The target is a DUF2267 domain-containing protein from Streptomyces, and the sequence used here may be just one domain of it. Its binding site is a mostly helical surface, bordered by loops, where hydrophobic side chains lie among charged ones.

Target sequence: MTWHALVQQIRTAGRYDSDAEAERVLRAVLTVLGGHVIGDERCELARRLPAEAGVLLAAQVPVTEPVTAPGFVGRVASALAPLTPAEARWATSTVLTVVADHVGEDLTQRILAGLPRGYALLFGRVELAPAAPGRHLAPAA

Starting design, a 64-residue minibinder: SDDDEDEEFYRAFREEFDELLEAALNGDYDEEEVEEAKERIIKMLEEHDGDEAKEFFLRFLRRR

In silico complex, binder last:
Amino acid sequence: MTWHALVQQIRTAGRYDSDAEAERVLRAVLTVLGGHVIGDERCELARRLPAEAGVLLAAQVPVTEPVTAPGFVGRVASALAPLTPAEARWATSTVLTVVADHVGEDLTQRILAGLPRGYALLFGRVELAPAAPGRHLAPAA
Amino acid sequence: SDDDEDEEFYRAFREEFDELLEAALNGDYDEEEVEEAKERIIKMLEEHDGDEAKEFFLRFLRRR
């Protein structure tokens, strides 16, 4: 998969008006993500994406503690300013959902296991956590 | 006309999806509210003669 193909998928899923806008969104979200995924998962993430994405992810200094999901969205909003909070949530969920689709379920679950709760829907996971640990997880059926 | 319908559909879809996303991110929901919002959004997508973006989101929302 090429970088251009990834940009096109972001443009389609996010319904952005141009390749340039979609690329700005993709880069901003990957930049924030690169600080939040560490160790083997970071290396594997970089390997499963186009080389340009891998370079961008590898360039980030890992955070000492991953921020909350709202905090992650706030960082995306700052990187893309000016964005409304809703636009930032949309941009973040669009990119992370497309990334999850490409890297596969196994790696996505490993990444989520290293993040605070609340990230699942950003990665397009349908097992929303309505009340996990007591209110957060949607029960299976 | 189809393009106009798609634009209006995705505007409505984004609003519904964002309400769910905001609630999930902030923990301002209970299990019943999340399931109701999810089912409403799935119905919107199923009823729309859609494109690649529709099918993309249906794959994720239908997973339990």

Every structure and outcome described here was computed, and none was measured.

In the starting model, the binder's first and third helices did most of the touching, meeting target residues that included Arg15, Arg89, Trp90, Asp101 and Leu121. Each trial made two swaps in the current lead, the best binder so far, which at first was the starting design.

## Trial 1

Arg14→Asn with Leu61→Ile decreased predicted affinity sharply. The binder's Arg14 had lain against the target's Trp90, while Leu61 only grazed target Val126. The variant could not be placed reliably, so its contacts were unknown. A short asparagine would cover less of an indole ring than arginine does, which may explain the loss.

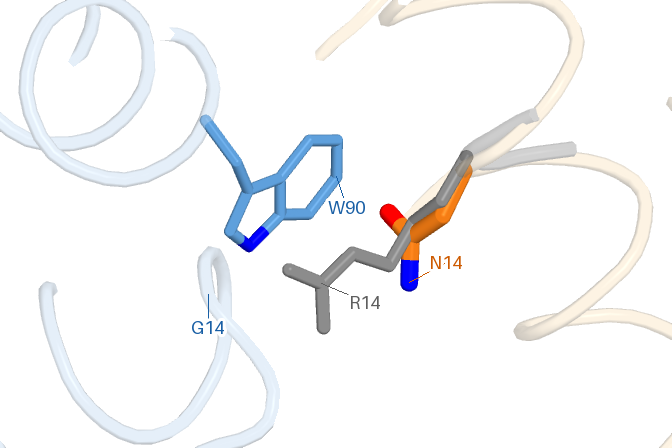
Arg14→Asn near target Gly14 and Trp90, overlaid on the earlier pose, with the old side chain gray, the new one orange and target residues blue. Here and below, any dashes link polar atoms that lie close in one sampled model; the text follows the consensus of the predictions, so the two can differ.

## Trial 2

Predicted affinity decreased with Leu21→Ser and Arg63→Lys. Leu21 had nestled among the target's Arg89, Leu121 and Leu122, and Arg63 had formed a salt bridge with target Glu105. No dependable pose emerged. Lysine keeps the positive charge, so the likelier cause was serine giving up leucine's hydrophobic surface.

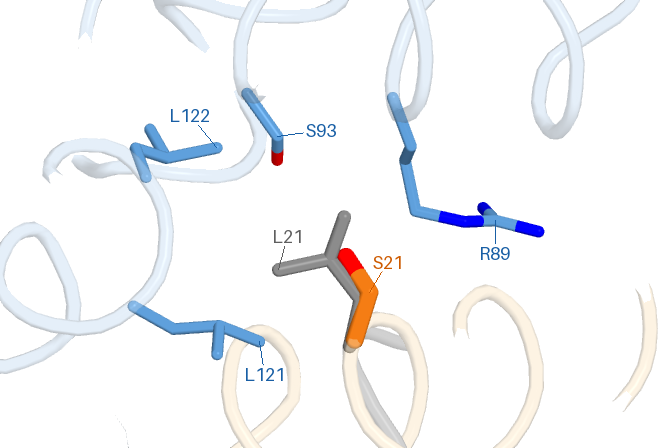
Leu21→Ser with target Arg89, Ser93, Leu121 and Leu122.

## Trial 3

Leu21→Tyr and Arg63→Tyr brought a large decrease in predicted affinity. The binding pose was again uncertain. A rigid ring with a hydroxyl may not fit where leucine sat beside the target's Leu121 and Leu122, and the second tyrosine could not replace the salt bridge to target Glu105.

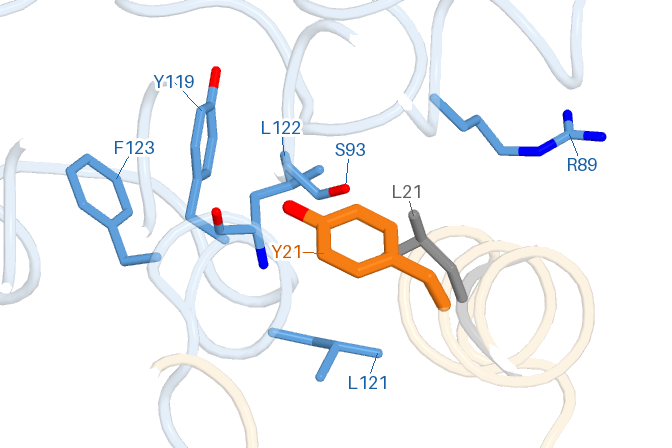
Leu21→Tyr overlaid on the earlier pose, near target Arg89, Ser93, Leu121 and Leu122.

## Trial 4

With Asp18→Phe and Glu31→Met, predicted affinity decreased steeply. Asp18, in the first helix, had touched target Ala86 and paired with target Arg89, whereas Glu31, in the second, had no consistent contact. Losing that charge pair was a plausible cause, though the model offered no trustworthy arrangement to check.

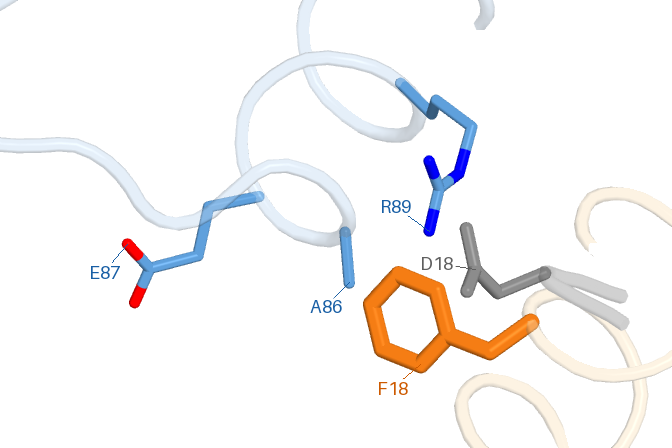
Asp18→Phe overlaid on the earlier pose, beside target Ala86, Glu87 and Arg89.

## Trial 5

A large decrease in predicted affinity followed Arg14→Gly and Tyr29→Gln. The binder's Tyr29, in a loop, had only brushed target Ala129 and His136. Glycine at binder position 14 left no side chain to cover target Trp90 and could also have loosened the first helix. The pose was unresolved, so this remained an inference.

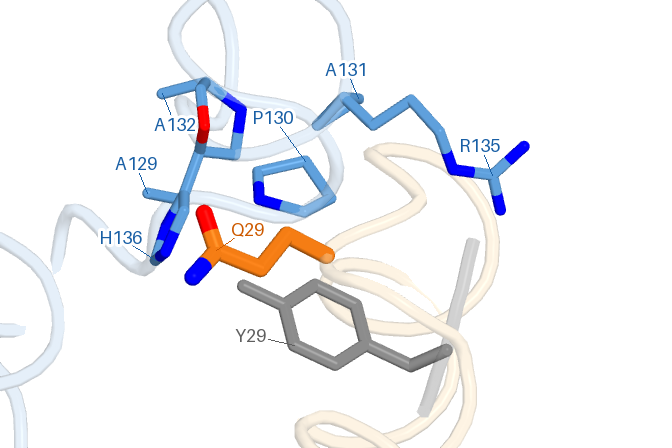
Tyr29→Gln overlaid on the earlier pose, near target Ala129, Pro130 and His136.

## Trial 6

Glu22→Pro with Phe56→Trp decreased predicted affinity greatly. Glu22 had rested against target Arg89, and Phe56, in the third helix, against target Ala13, Thr97, Val98 and Asp101. No credible pose was found. Proline could have disrupted the first helix, or tryptophan could have been too large for its place.

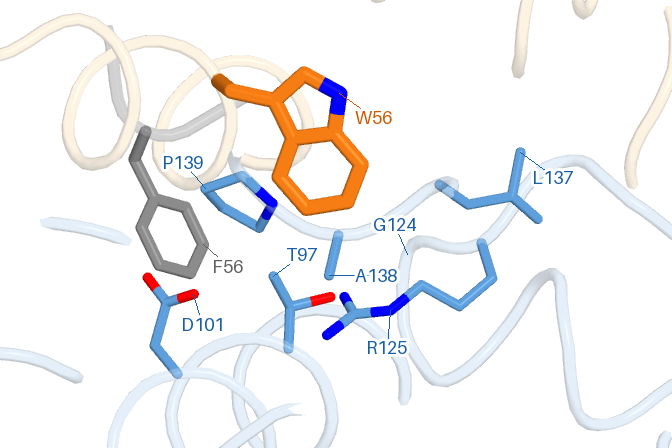
Phe56→Trp with target Thr97, Asp101, Gly124 and Arg125.

## Trial 7

Ala53→Ser with Phe60→His increased predicted affinity. Both positions lie in the third helix. Ala53 had made only light contact with target Thr12 and Ala13, but Ser53 hydrogen-bonded to the Ala13 backbone and sat against Ala13 and Arg15. Phe60 had leaned on target Thr97, Asp101 and Gly124; His60 kept the Thr97 contact and hydrogen-bonded to Asp101.

Elsewhere, the binder's Leu21 reached target Ser93 and its Glu52 reached target Thr12. Giving polar target groups hydrogen-bonding partners probably helped, though neither swap could be credited alone. Both were carried forward in the new current lead.

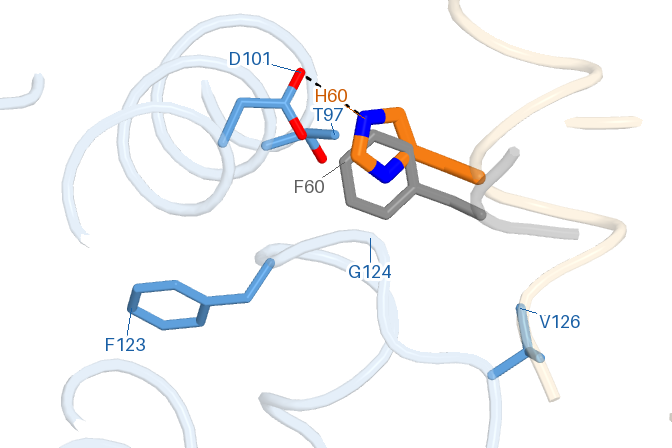
Phe60→His with target Thr97, Asp101 and Gly124.

## Trial 8

Predicted affinity decreased after Glu31→Arg and Glu52→Leu. Binder position 31 stayed marginal, skimming target Glu127 instead of Pro130. Leu52 did not maintain the contact Glu52 had with target Thr12, and neighboring Ser53 lost its hydrogen bond. The binder's Tyr29 and Val34 also left target Leu128. These losses apparently outweighed a new contact between binder Leu21 and target Leu122.

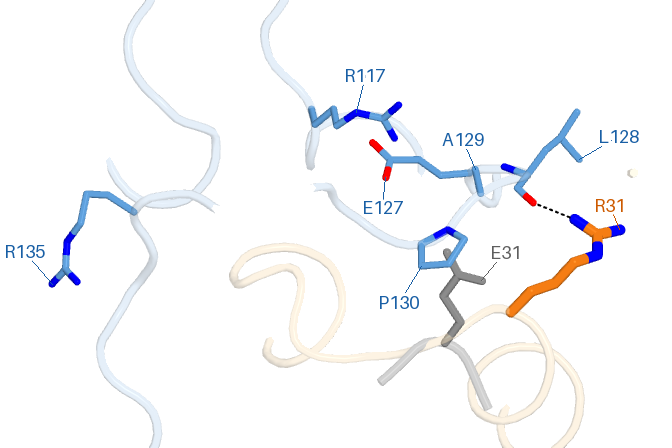
Glu31→Arg near target Glu127, Leu128 and Pro130.

## Trial 9

Asp18→Asn and Leu21→Asp decreased predicted affinity by a wide margin. Asparagine lacked the charge that had paired Asp18 with target Arg89. Aspartate put a charge where Leu21 had fitted against target Arg89, Ser93 and Leu121, probably an expensive place to bury one. The variant had no reliable pose.

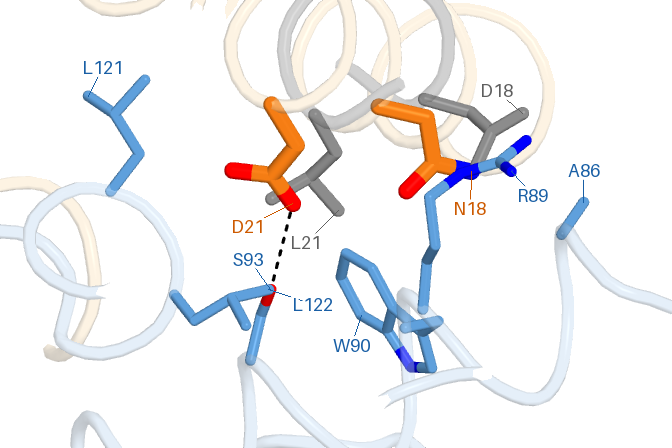
Leu21→Asp and Asp18→Asn with target Ala86, Arg89, Ser93 and Leu121.

## Trial 10

Glu52→His with Ser53→Ile led to a decrease in predicted affinity. His52 held only a faint version of the contact with target Thr12. Ile53 lay against target Thr12 and Arg15 but had no hydroxyl to offer the Ala13 backbone, and the salt bridge from binder Asp51 to target Arg15 disappeared. Extra hydrophobic bulk seemed a poor exchange for these polar links.

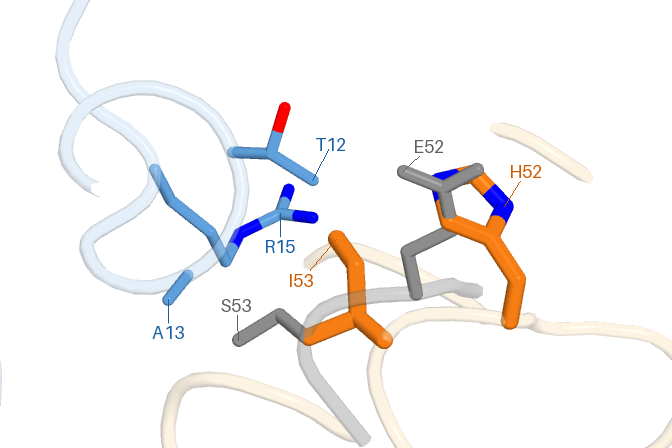
Ser53→Ile and Glu52→His with target Thr12, Ala13 and Arg15.

## Trial 11

With Glu22→Lys and Leu61→Arg, predicted affinity decreased. Lys22 still touched target Arg89 but now set one positive charge beside another, a likely penalty. Arg61 lost leucine's slight contact with target Val126. The binder's Lys38 and Phe57 gained contacts with that valine, and Phe56 with target Thr94, but Asp51, Glu52 and Ser53 lost links to the target's Arg15, Thr12 and Ala13.

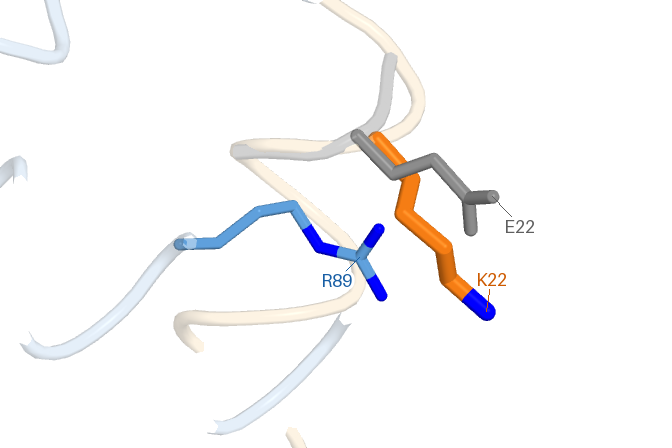
Glu22→Lys beside target Arg89.

## Trial 12

Arg14→Glu with Ser53→Ile produced a steep decrease in predicted affinity. The pose became uncertain. Ile53 again removed the hydroxyl that had bonded to target Ala13, but in trial 10 it had been compatible with a defined pose. Suspicion therefore fell on glutamate, which could not offer target Trp90 the cation–π attraction available to arginine.

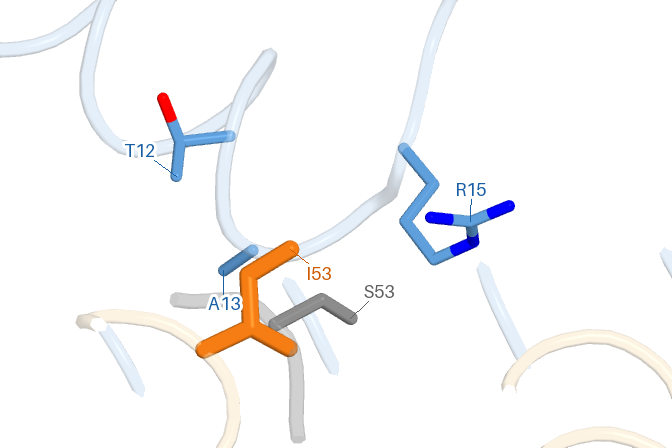
Ser53→Ile with target Thr12, Ala13 and Arg15.

## Trial 13

Phe13→Tyr and Phe57→Leu decreased predicted affinity. Both binder phenylalanines had pressed against target Trp90. Tyr13 preserved its contact, whereas Leu57 only grazed Trp90 and Ala13, suggesting that the smaller side chain covered the indole less well. Other contacts were rearranged: the binder gained some with target Thr12, Leu122 and Val126, and lost some with Ser93 and Leu128.

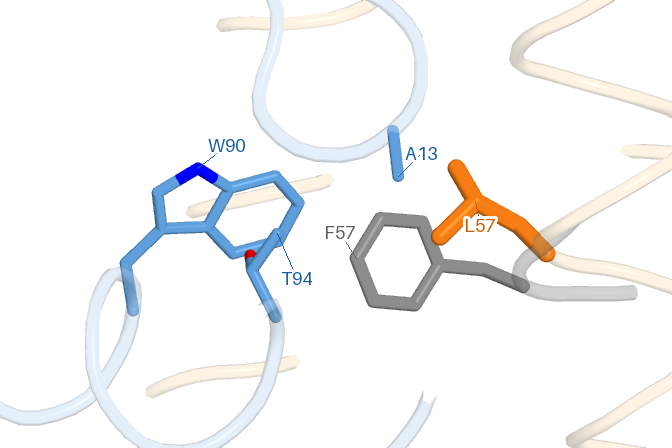
Phe57→Leu with target Ala13, Trp90 and Thr94.

## Trial 14

Predicted affinity was essentially unchanged by Glu22→Gln and Arg63→Ala. Gln22 lay against target Arg89 as glutamate had. In the current lead, Arg63 formed a salt bridge with target Asp101 but also touched the like-charged target Arg125. Alanine made neither contact, so an attraction and a repulsion may have cancelled. Binder Tyr29 also left target Leu128. The swaps were not kept.

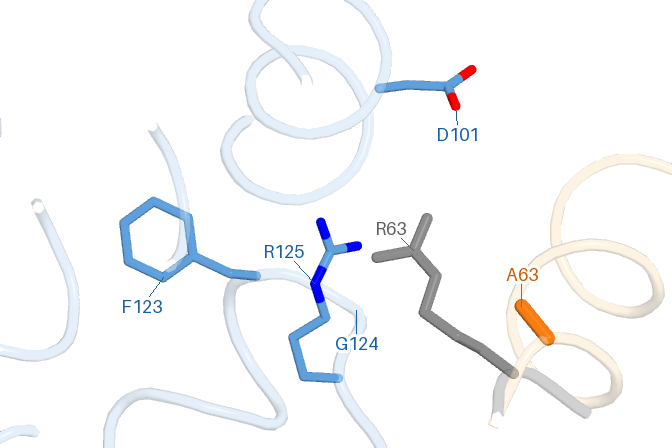
Arg63→Ala near target Asp101, Gly124 and Arg125.

## Trial 15

Phe13→Met with Ser53→Tyr decreased predicted affinity substantially. Met13 still met target Trp90. Tyr53 reached target Ala13 and Trp90 but lost serine's backbone hydrogen bond. The bond from binder His60 to target Asp101 also went, as did the contacts of Glu52 and Val34 with target Thr12 and Leu128. The large ring may have unsettled the third helix, though methionine could have contributed.

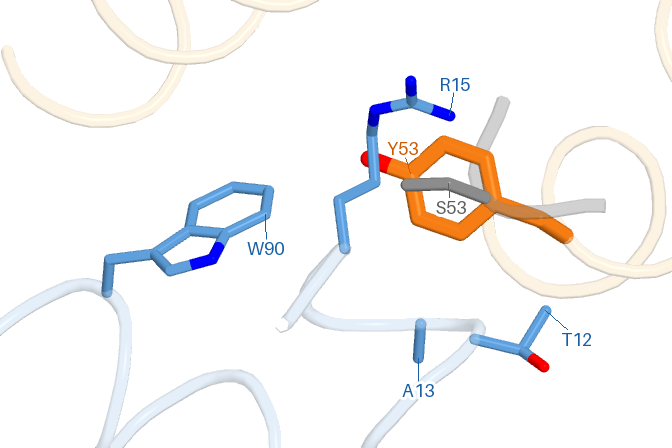
Ser53→Tyr with target Thr12, Ala13, Arg15 and Trp90.

## Trial 16

Tyr29→Glu and Phe57→Met gave a large decrease in predicted affinity. In the current lead, Tyr29 hydrogen-bonded to target Arg117 and rested on target Leu128; Glu29 did neither. Met57 stayed against target Trp90, but the binder shifted, and its Leu21, Asp51 and Ser53 lost links to target Ser93, Arg15 and Ala13. Either aromatic ring might have been steadying the pose.

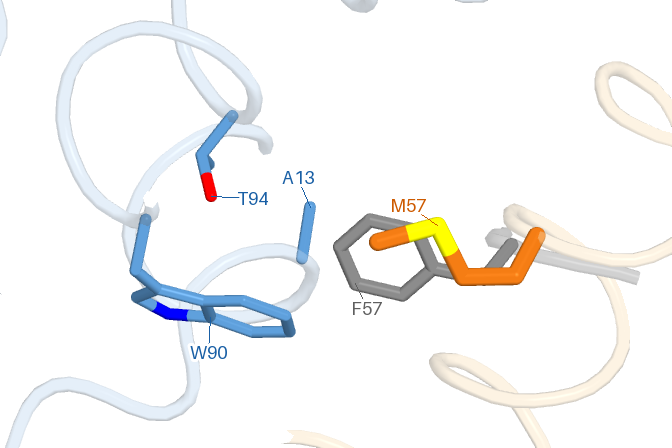
Phe57→Met with target Ala13, Trp90 and Thr94.

## Trial 17

Predicted affinity increased with Ala24→Gly and Arg62→Pro. Ala24, in the first helix, had sat against target Leu121, which Gly24 only brushed. Arg62, in the loop after the third helix, had lacked a lasting contact, while Pro62 settled against target Leu121, Arg125 and Val126.

The binder moved on the target. Its Phe17 gained target Ser93, Phe56 gained target Arg15, and His60 hydrogen-bonded to the target's Ala13 backbone, while Leu21, Tyr29 and Lys38 lost contacts with target Ser93, Leu128 and Val126. Proline may have stiffened the tail and supplied a compact hydrophobic surface, and glycine may have made room for the move. Their effects could not be separated, and both were kept.

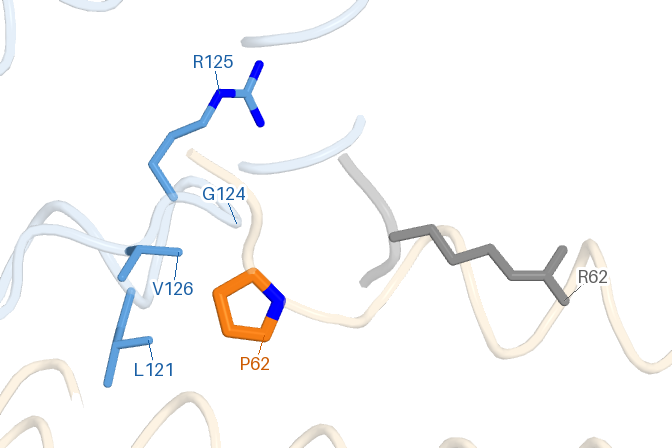
Arg62→Pro with target Leu121, Gly124, Arg125 and Val126, the old binder overlaid on the new pose.

## The final design

The best design overall came from trial 17 and carried Ala24→Gly, Ala53→Ser, Phe60→His and Arg62→Pro. Its predicted affinity was far higher than that of the start, and its interface was modelled with confidence.

Final sequence: SDDDEDEEFYRAFREEFDELLEAGLNGDYDEEEVEEAKERIIKMLEEHDGDESKEFFLRHLPRR

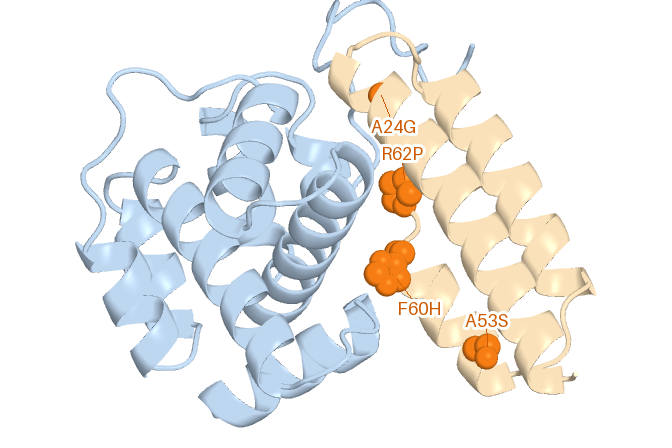
The final complex, with the target pale blue, the binder pale orange and side chains that differ from the start as orange spheres.

## What the target wants from a binder

The predictions favored a first helix that covered target Trp90 with Phe13, Arg14 and Phe17, and met the target's Leu121 and Leu122 patch with Leu20, Leu21 and Leu25. They also favored acidic partners for the target's arginines: binder Asp18 for Arg89 and, in the final pose, Glu7 for Arg15.

In the third helix and tail, the preferred design combined rings with polar groups. Binder Phe56 lay against target Ala13 and Arg15, His60 bonded to the Ala13 backbone and touched Trp90, and Pro62 sat by Leu121 and Val126. Binder Arg59 and Arg63 paired with target Asp101, although Arg63 had appeared dispensable before the final shift. Small Ser53 fared better than isoleucine or tyrosine, but its hydrogen bond was absent from the final pose.

Since swaps always came in pairs, the cautions are inferences. The predictions argued against replacing binder Arg14 or Leu21, removing the charge of Asp18, putting proline or a positive charge at position 22, adding bulk at position 53, or trading the ring of Phe57 for a non-aromatic side chain.